User: How does a nanobody grip a site where greasy side chains on β-strands lie next to polar, lysine-rich loops? The target is a DUF4097 family beta strand repeat-containing protein from Lysinibacillus, possibly just one domain.

Target sequence: MYSVKGDITIAYKETPKSLELTANSESSDISVNLEGYQKEKHTDKLKKGKIGEASNKLELISKEGVITVK

Starting nanobody: QVQLVESGGGSVQAGGSLRLSCAASGSISSIYAMGWYRQAPGKQRELVAAIFSYDATLYADFVKGRFTISRDNAKNTVYLQMNSLKPEDTAVYYCKADLSYYGGSGDEYHYWGQGTQVTVSS

Backbone model:
């Protein structure tokens, strides 16, 4: 679990082949732009989804900022 | 099993620099992320920096460009270069490794190092 007050930007040089993503932001501004990403649950403050076998868990929490995963 | 051995802590005056190292050994092929956390007396442990597969990085807001996380894959070692240190950076710094999992439950998916003390005097 990775939690900060402000913005979170995860910029992959190569799209992961296996990922379980959970992104939660109190600001409701979450952007996920990854090849092969499959939505599981998307709400105003939460985006949950996966790539491939979902073997690598990434949980992001921002209290006041924008979350961008690309 | 994964073992994490931290080094590089110590005492410095404000404005100084330290470089922390975290060497990983054991069953390290499953590590997909490593990072640094810190805990000062009476406070909760907080994220400082993390490095993920494919060299994506994340820093806590209080870092403000003063710290840099990097990795040497040949040595299975992650570094935290800490510059412009302030007294509020005084804490025990812990290395953490996050492991991939493949359908197993109850398996250990993260490991912590023992911690290394960083003390910054004014």
């Amino acid at each position: 679990m990775y939690s900060v007050k402000g913005d979170i930007t995860i910029a992959y040089k190569e799209t992961p082949k296996s990922l379980e993503l959970t992104a939660n932001s109190e600001s409701s501004d979450i952007s996920v732009n990854l090849e092969g990403y499959q939505k599981e649950k998307h709400t105003d403050k939460l985006k949950k989804g996966k790539i491939g076998e979902a073997s690598n868990k990434l949980e992001l929490i921002s209290k006041e900022g924008v979350i961008t995963v690309k | 099993q994964v073992q994490l051995v931290e080094s590089g802590g110590g005492s410095v005056q404000a404005g100084g620099s330290l470089r922390l190292s975290c060497a990983a050994s054991g069953s390290i092929s499953s590590i997909y992320a490593m990072g640094w956390y810190r805990q000062a007396p009476g406070k909760q442990r907080e994220l400082v920096a993390a490095i993920f597969s494919y060299d994506a990085t994340l820093y806590a807001d209080f870092v403000k460009g003063r710290f840099t996380i990097s990795r040497d894959n040949a040595k299975n070692t992650v570094y935290l270069q800490m510059n412009s240190l302030k007294p509020e950076d005084t804490a025990v710094y812990y290395c953490k490794a996050d492991l991939s999992y493949y359908g197993g439950s109850g398996d250990e998916y993260h490991y912590w190092g023992q911690g290394t003390q960083v003390t910054v005097s004014s």

Reply: It has to cover nonpolar surface while finding partners for any polar groups it buries. With each chain numbered sequentially, not by an antibody scheme, the starting design meets the target's Tyr2, Ile8, Ile10 and Leu58 on the strands, the Tyr12 to Pro16 loop, and Ser55 to Lys57. All structures and binding changes here are computed predictions, not observations.

User: Taking the start as the current lead, what does Ala50Ile/Phe52Tyr/Leu58Arg in CDR2 do?

Reply: It is predicted to weaken binding greatly, and no reliable complex emerges. All three original residues touch the target's Tyr2. Extra bulk or polarity may disrupt that patch, but no single swap can be blamed.

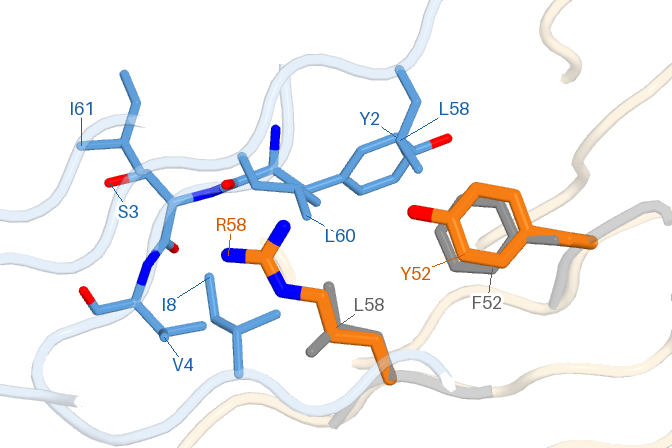
Leu58Arg and Phe52Tyr laid onto the earlier pose near target Tyr2, Ile8 and Leu58, with old side chains gray, new ones orange and target residues blue. In every panel, a dashed line is a polar contact in that particular model; the text follows the consensus of the predictions, so the two can differ.

User: What about Tyr32Phe/Phe52Leu/Tyr102Arg, one swap in each CDR?

Reply: Predicted affinity is higher, and this mutant becomes the current lead. Phe32 still lies against target Asn56 and Lys57, without tyrosine's hydrogen bond to the Lys57 backbone. Leu52 keeps the contacts with target Tyr2, Ile10 and Leu58, while Arg102 gives up the one with Ser55. These contacts alone don't explain the gain.

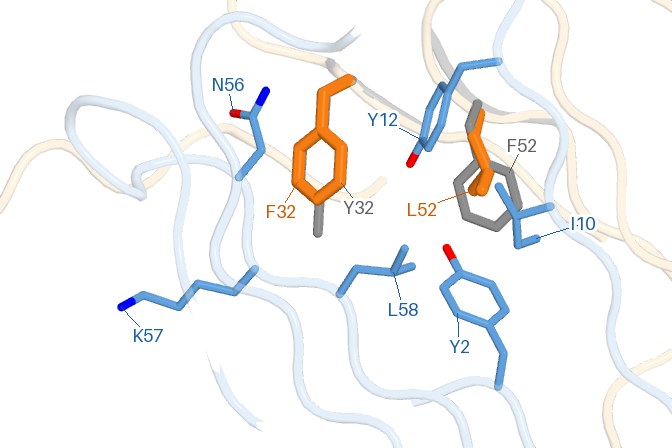
Phe52Leu and Tyr32Phe with target Tyr2, Ile10, Asn56, Lys57 and Leu58.

User: And Phe32Tyr/Leu52Phe/Tyr54Phe on that new lead?

Reply: Computed binding drops sharply, leaving no dependable pose. The mutant reverses two of the adopted swaps and removes the hydroxyl from Tyr54, which rests on target Tyr12, Glu14 and Pro16. Their effects can't be separated here.

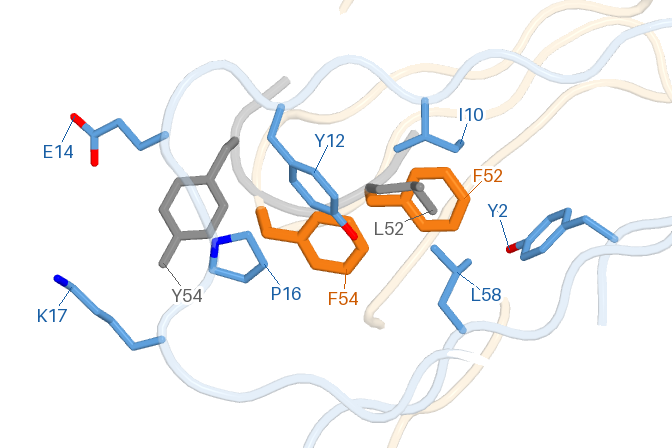
Leu52Phe and Tyr54Phe with target Tyr2, Ile10, Tyr12 and Pro16.

User: How does Leu52Phe/Tyr54His/Asp55Gly fare?

Reply: It is predicted to bind far worse, with its placement uncertain. The swaps enlarge the side chain facing the target's strands and alter two beside its loop, where Asp55 only grazes Lys13. Phe52 is shared with the previous mutant, but the starting design accommodates it, so it may not be the cause.

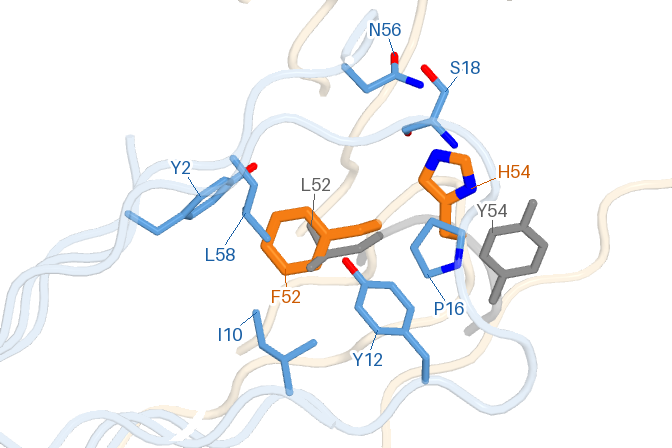
Tyr54His and Leu52Phe with target Tyr2, Ile10, Tyr12 and Pro16.

User: What does Asp55Gln do alone?

Reply: The predicted effect is negative. Glutamine makes fuller contact with target Lys13, and the binder's Tyr54 gains a backbone hydrogen bond to that residue. Losing a negative charge near the lysine may outweigh both.

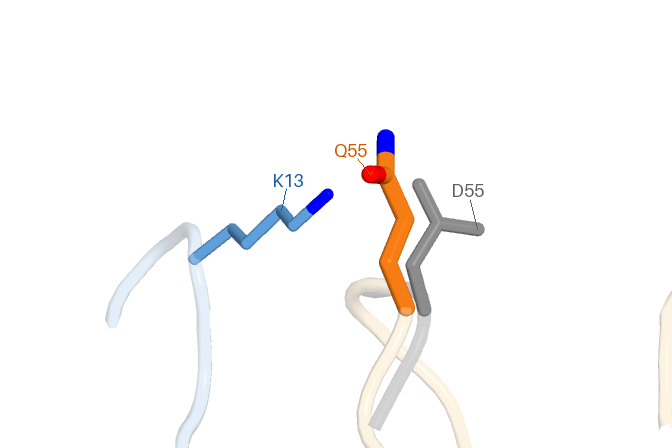
Asp55Gln beside target Lys13.

User: And Tyr54Gly?

Reply: Predicted affinity is essentially unchanged, and the current lead stays. The ring's contacts with target Tyr12, Glu14 and Pro16 vanish, leaving a light touch on Lys13. Apparently the ring contributes less than its footprint suggests.

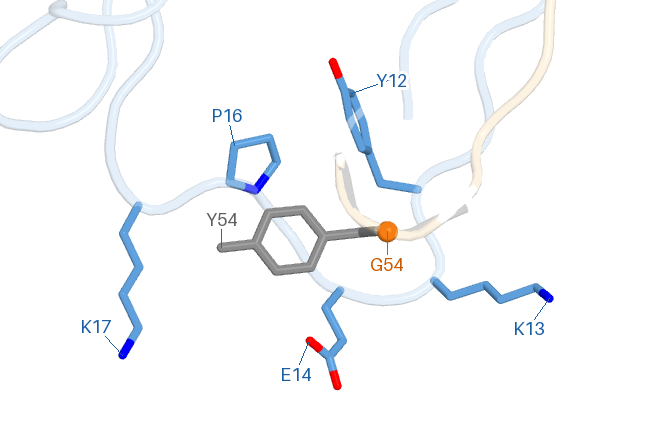
Tyr54Gly along target Tyr12, Lys13, Glu14 and Pro16.

User: What happens with Leu52Arg?

Reply: Computed binding falls steeply, and no credible pose remains. Leucine nestles among target Tyr2, Ile10 and Leu58, where a long, charged side chain would probably be costly to bury.

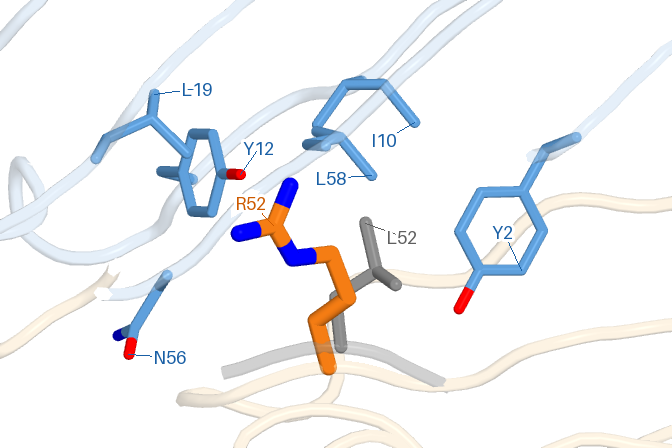
Leu52Arg laid onto the earlier pose among target Tyr2, Ile10 and Leu58.

User: What about Phe32Tyr/Tyr54Lys/Asp55Gly?

Reply: This mutant is predicted to bind worse. Tyr32 regains its hydrogen bond to target Lys57, while Lys54 keeps the loop contacts and bonds backbone to backbone with Lys13. Gly55 just brushes target Ala11 and Lys13. The lost acid could matter, though the swaps act together.

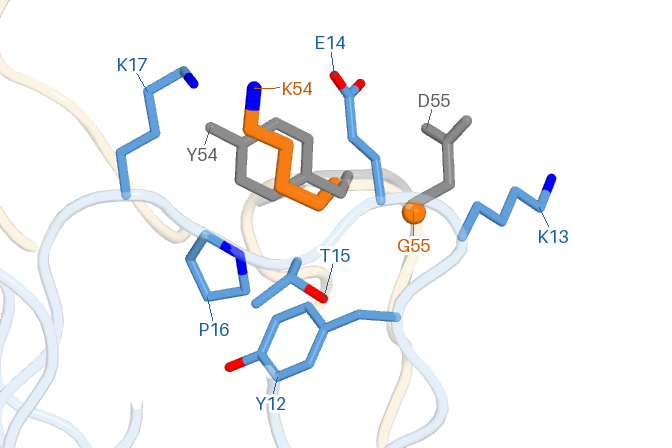
Tyr54Lys and Asp55Gly along target Tyr12, Lys13, Glu14 and Pro16.

User: And Phe32Tyr/Tyr54Gly/Ser100Gln?

Reply: Predicted affinity is much lower. Tyr32 hardly reaches target Lys57, and Gly54 trades ring contacts for a backbone bond to Lys13. In CDR3, Gln100 keeps serine's hydrogen bond to target Asn56 but loses contact with Ser55. Since Tyr54Gly alone is neutral, suspicion falls on the other swaps or the combination.

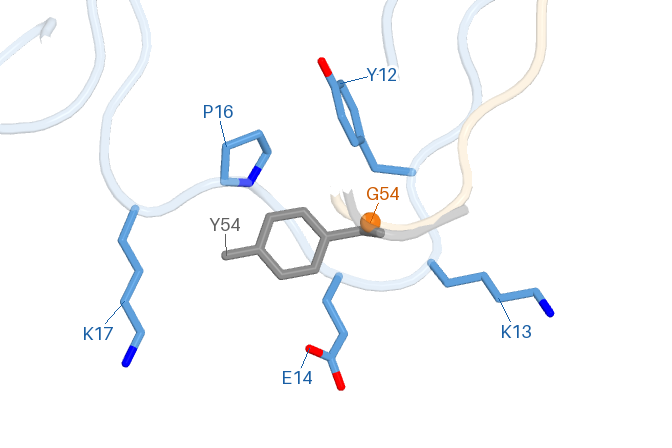
Tyr54Gly beside target Tyr12, Lys13, Glu14 and Pro16.

User: How about Ala33Ser/Leu52Phe/Asp98Glu?

Reply: The predicted effect is strongly negative, with no well-defined complex. All three positions surround target Tyr2: Ala33 skims it, Leu52 presses against it and Asp98 hydrogen-bonds to it. Each swap adds bulk, so crowding is plausible.

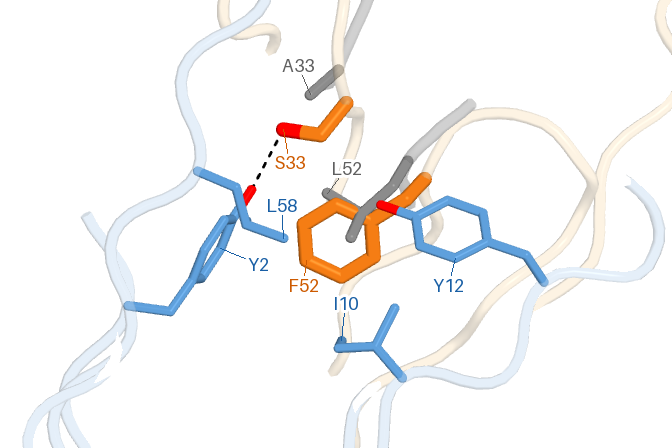
Leu52Phe and Ala33Ser near target Tyr2, Ile10 and Leu58.

User: What does Phe32Tyr do by itself?

Reply: It is predicted to weaken binding greatly. The ring still meets target Asn56 and Lys57, and the hydrogen bond to the Lys57 backbone returns, so the contacts don't explain the loss. Perhaps stripping water from the hydroxyl costs more than the bond repays. The result suggests Phe32 contributes to the current lead's advantage.

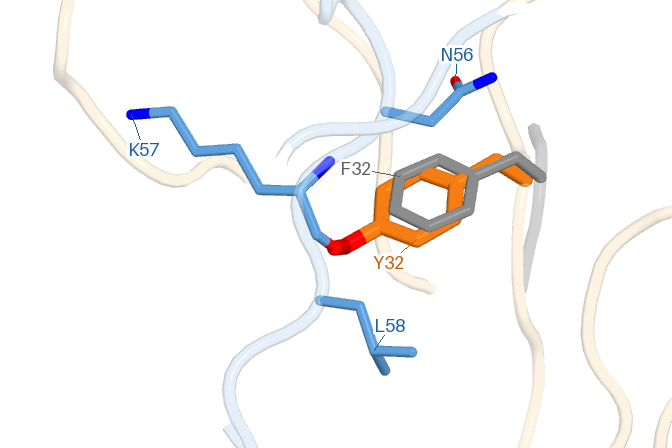
Phe32Tyr against target Asn56, Lys57 and Leu58.

User: And Asp98Ser in CDR3?

Reply: Computed binding goes far down, and the nanobody can't be placed reliably. Aspartate hydrogen-bonds to target Tyr2, presumably accepting from its hydroxyl. Shorter, uncharged serine is probably a poor substitute.

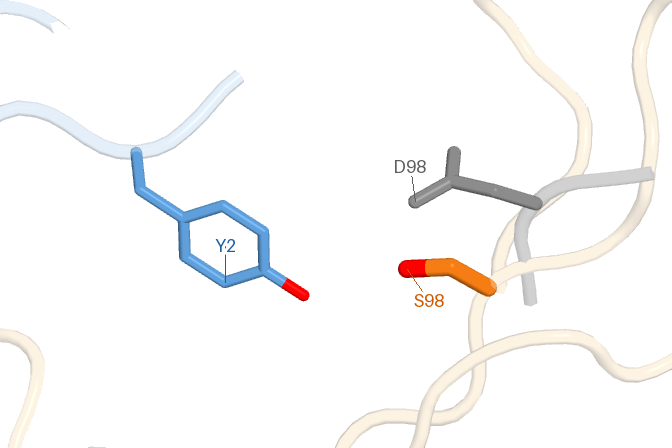
Asp98Ser beside target Tyr2.

User: What about Ser53Asp in CDR2?

Reply: It is predicted to strengthen binding, making this mutant the current lead. Serine only grazes target Tyr12, whereas aspartate hydrogen-bonds to target Asn56. The binder's Tyr54 also gains a backbone bond to Lys13. A carboxylate suits an asparagine amide and may help seat CDR2.

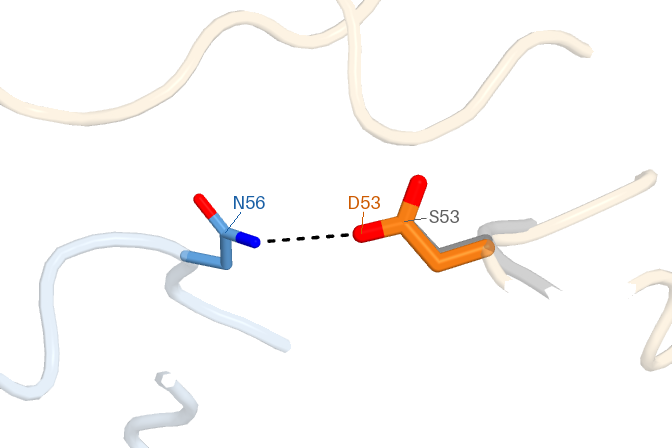
Ser53Asp beside target Asn56.

User: And Asp53Met from there?

Reply: Predicted affinity is far lower. Methionine loses the bond to target Asn56, making only glancing contact with it and Tyr12. The binder's Tyr54 and Asp55 also lose their backbone bond and side-chain contact, respectively, with target Lys13. That fits the idea that Asp53 positions its neighbours.

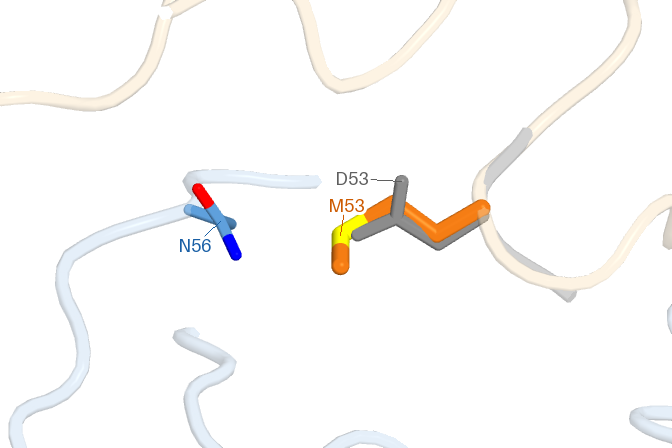
Asp53Met beside target Asn56.

User: How does Leu52Ser fare?

Reply: It is predicted to bind much worse, with no trustworthy pose. Small, polar serine probably leaves a gap against target Tyr2, Ile10 and Leu58. Together with the arginine result, this points to a need for nonpolar bulk.

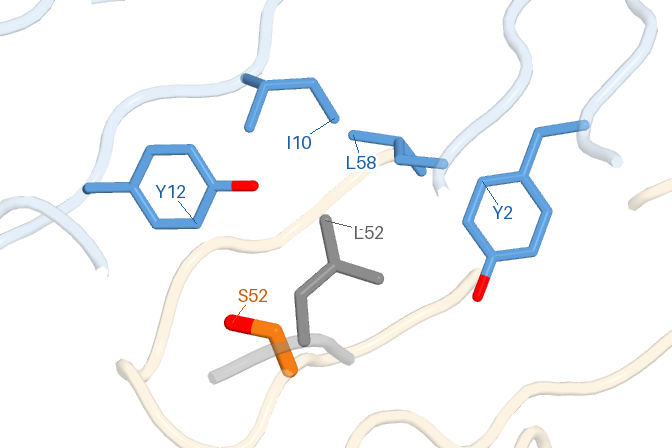
Leu52Ser among target Tyr2, Ile10 and Leu58.

User: What about the binder's Leu58Ile?

Reply: Computed binding holds about level, so leucine stays. Isoleucine keeps target Tyr2 and Ile10 but loses Ile8. Elsewhere, the binder's Ser100 gains contact with Ser55, while its Asp53 loses the bond to Asn56. Either branched hydrophobe seems adequate.

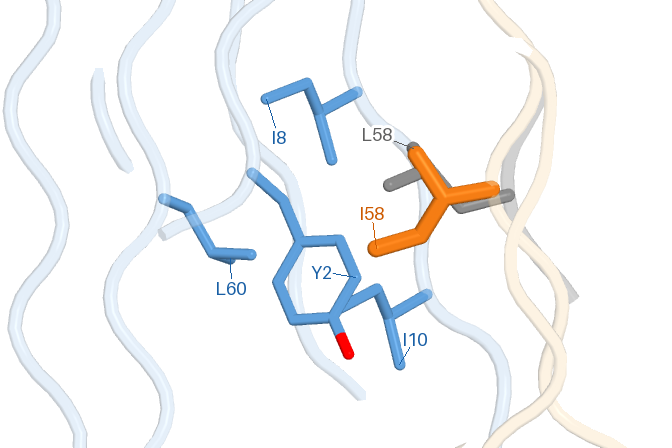
Binder Leu58Ile near target Tyr2, Ile8 and Ile10.

User: And Phe32Asn?

Reply: The predicted effect is large and negative. Asparagine loses target Lys57 and scarcely reaches Asn56. The binder's Tyr37, Asp61 and Ser100 lose hydrogen bonds to target Met1, Gly6 and Asn56, respectively, and Asp61 nears the like-charged target Asp7. New bonds to the target's Lys17 and Ala11 backbone don't compensate. The ring may help hold the whole binder in register.

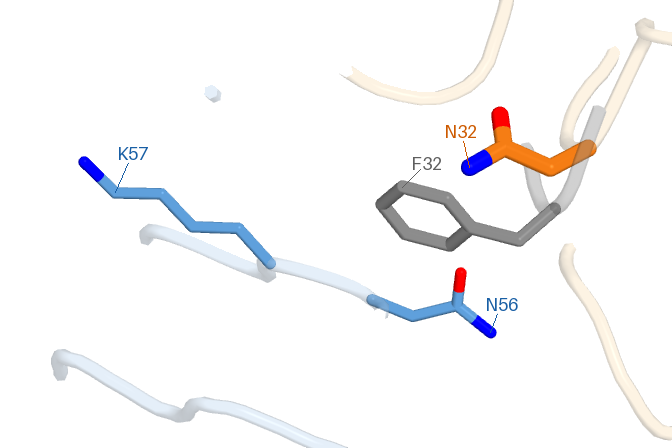
Phe32Asn beside target Asn56 and Lys57.

User: What does Phe32Met/Asp53Tyr/Tyr54Met do?

Reply: Computed binding goes down heavily, and no convincing complex results. The mutant replaces the ring against target Asn56 and Lys57, the carboxylate bonded to Asn56, and the ring on the Tyr12 loop. Earlier single swaps make positions 32 and 53 the likelier causes.

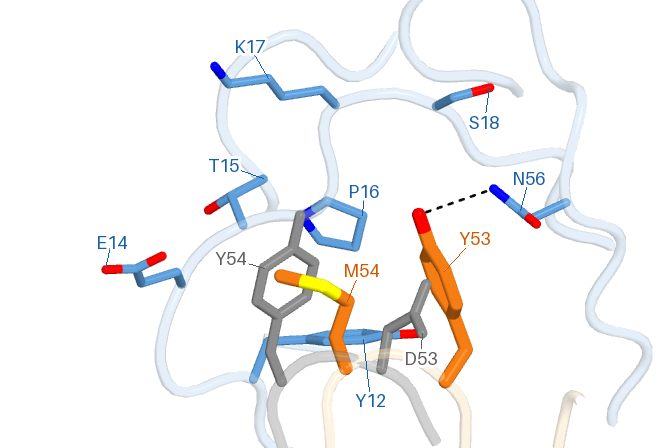
Tyr54Met and Asp53Tyr with target Tyr12, Glu14, Pro16 and Asn56.

User: Which design comes out best overall?

Reply: The one carrying Tyr32Phe/Phe52Leu/Ser53Asp/Tyr102Arg. It is predicted to bind far better than the start, though confidence in its interface is only moderate.

Final nanobody: QVQLVESGGGSVQAGGSLRLSCAASGSISSIFAMGWYRQAPGKQRELVAAILDYDATLYADFVKGRFTISRDNAKNTVYLQMNSLKPEDTAVYYCKADLSYRGGSGDEYHYWGQGTQVTVSS

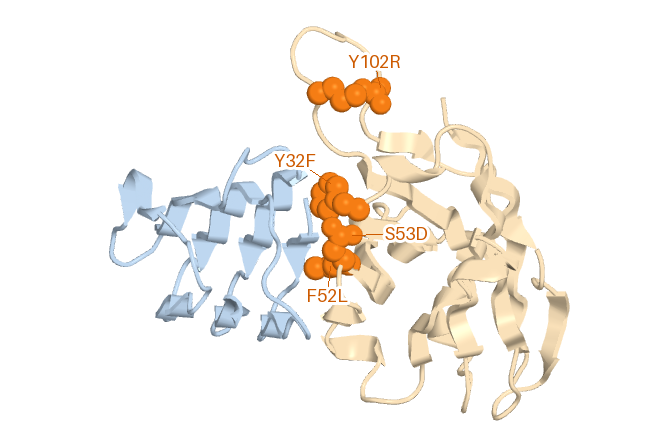
The final complex, with the target pale blue, the binder pale orange and side chains that differ from the start as orange spheres.

User: So what does this target want from a binder?

Reply: The predictions favor nonpolar cover for the strands, flanked by well-placed acids. Binder position 52 does best with leucine against target Tyr2, Ile10 and Leu58, and binder position 58 takes leucine or isoleucine. Position 32 prefers phenylalanine against target Asn56 and Lys57.

Aspartate is favored at 98 for target Tyr2, at 53 for Asn56, and at 55, where it forms a salt bridge with Lys13 in the final model. Position 54 tolerates losing its ring, and Arg102 has no demonstrated role of its own.

The predictions argue against arginine or serine at 52, tyrosine or asparagine at 32, and removing those acids. An extra hydrogen bond is not reason enough for a swap, since several mutants gain one and are still predicted to bind worse.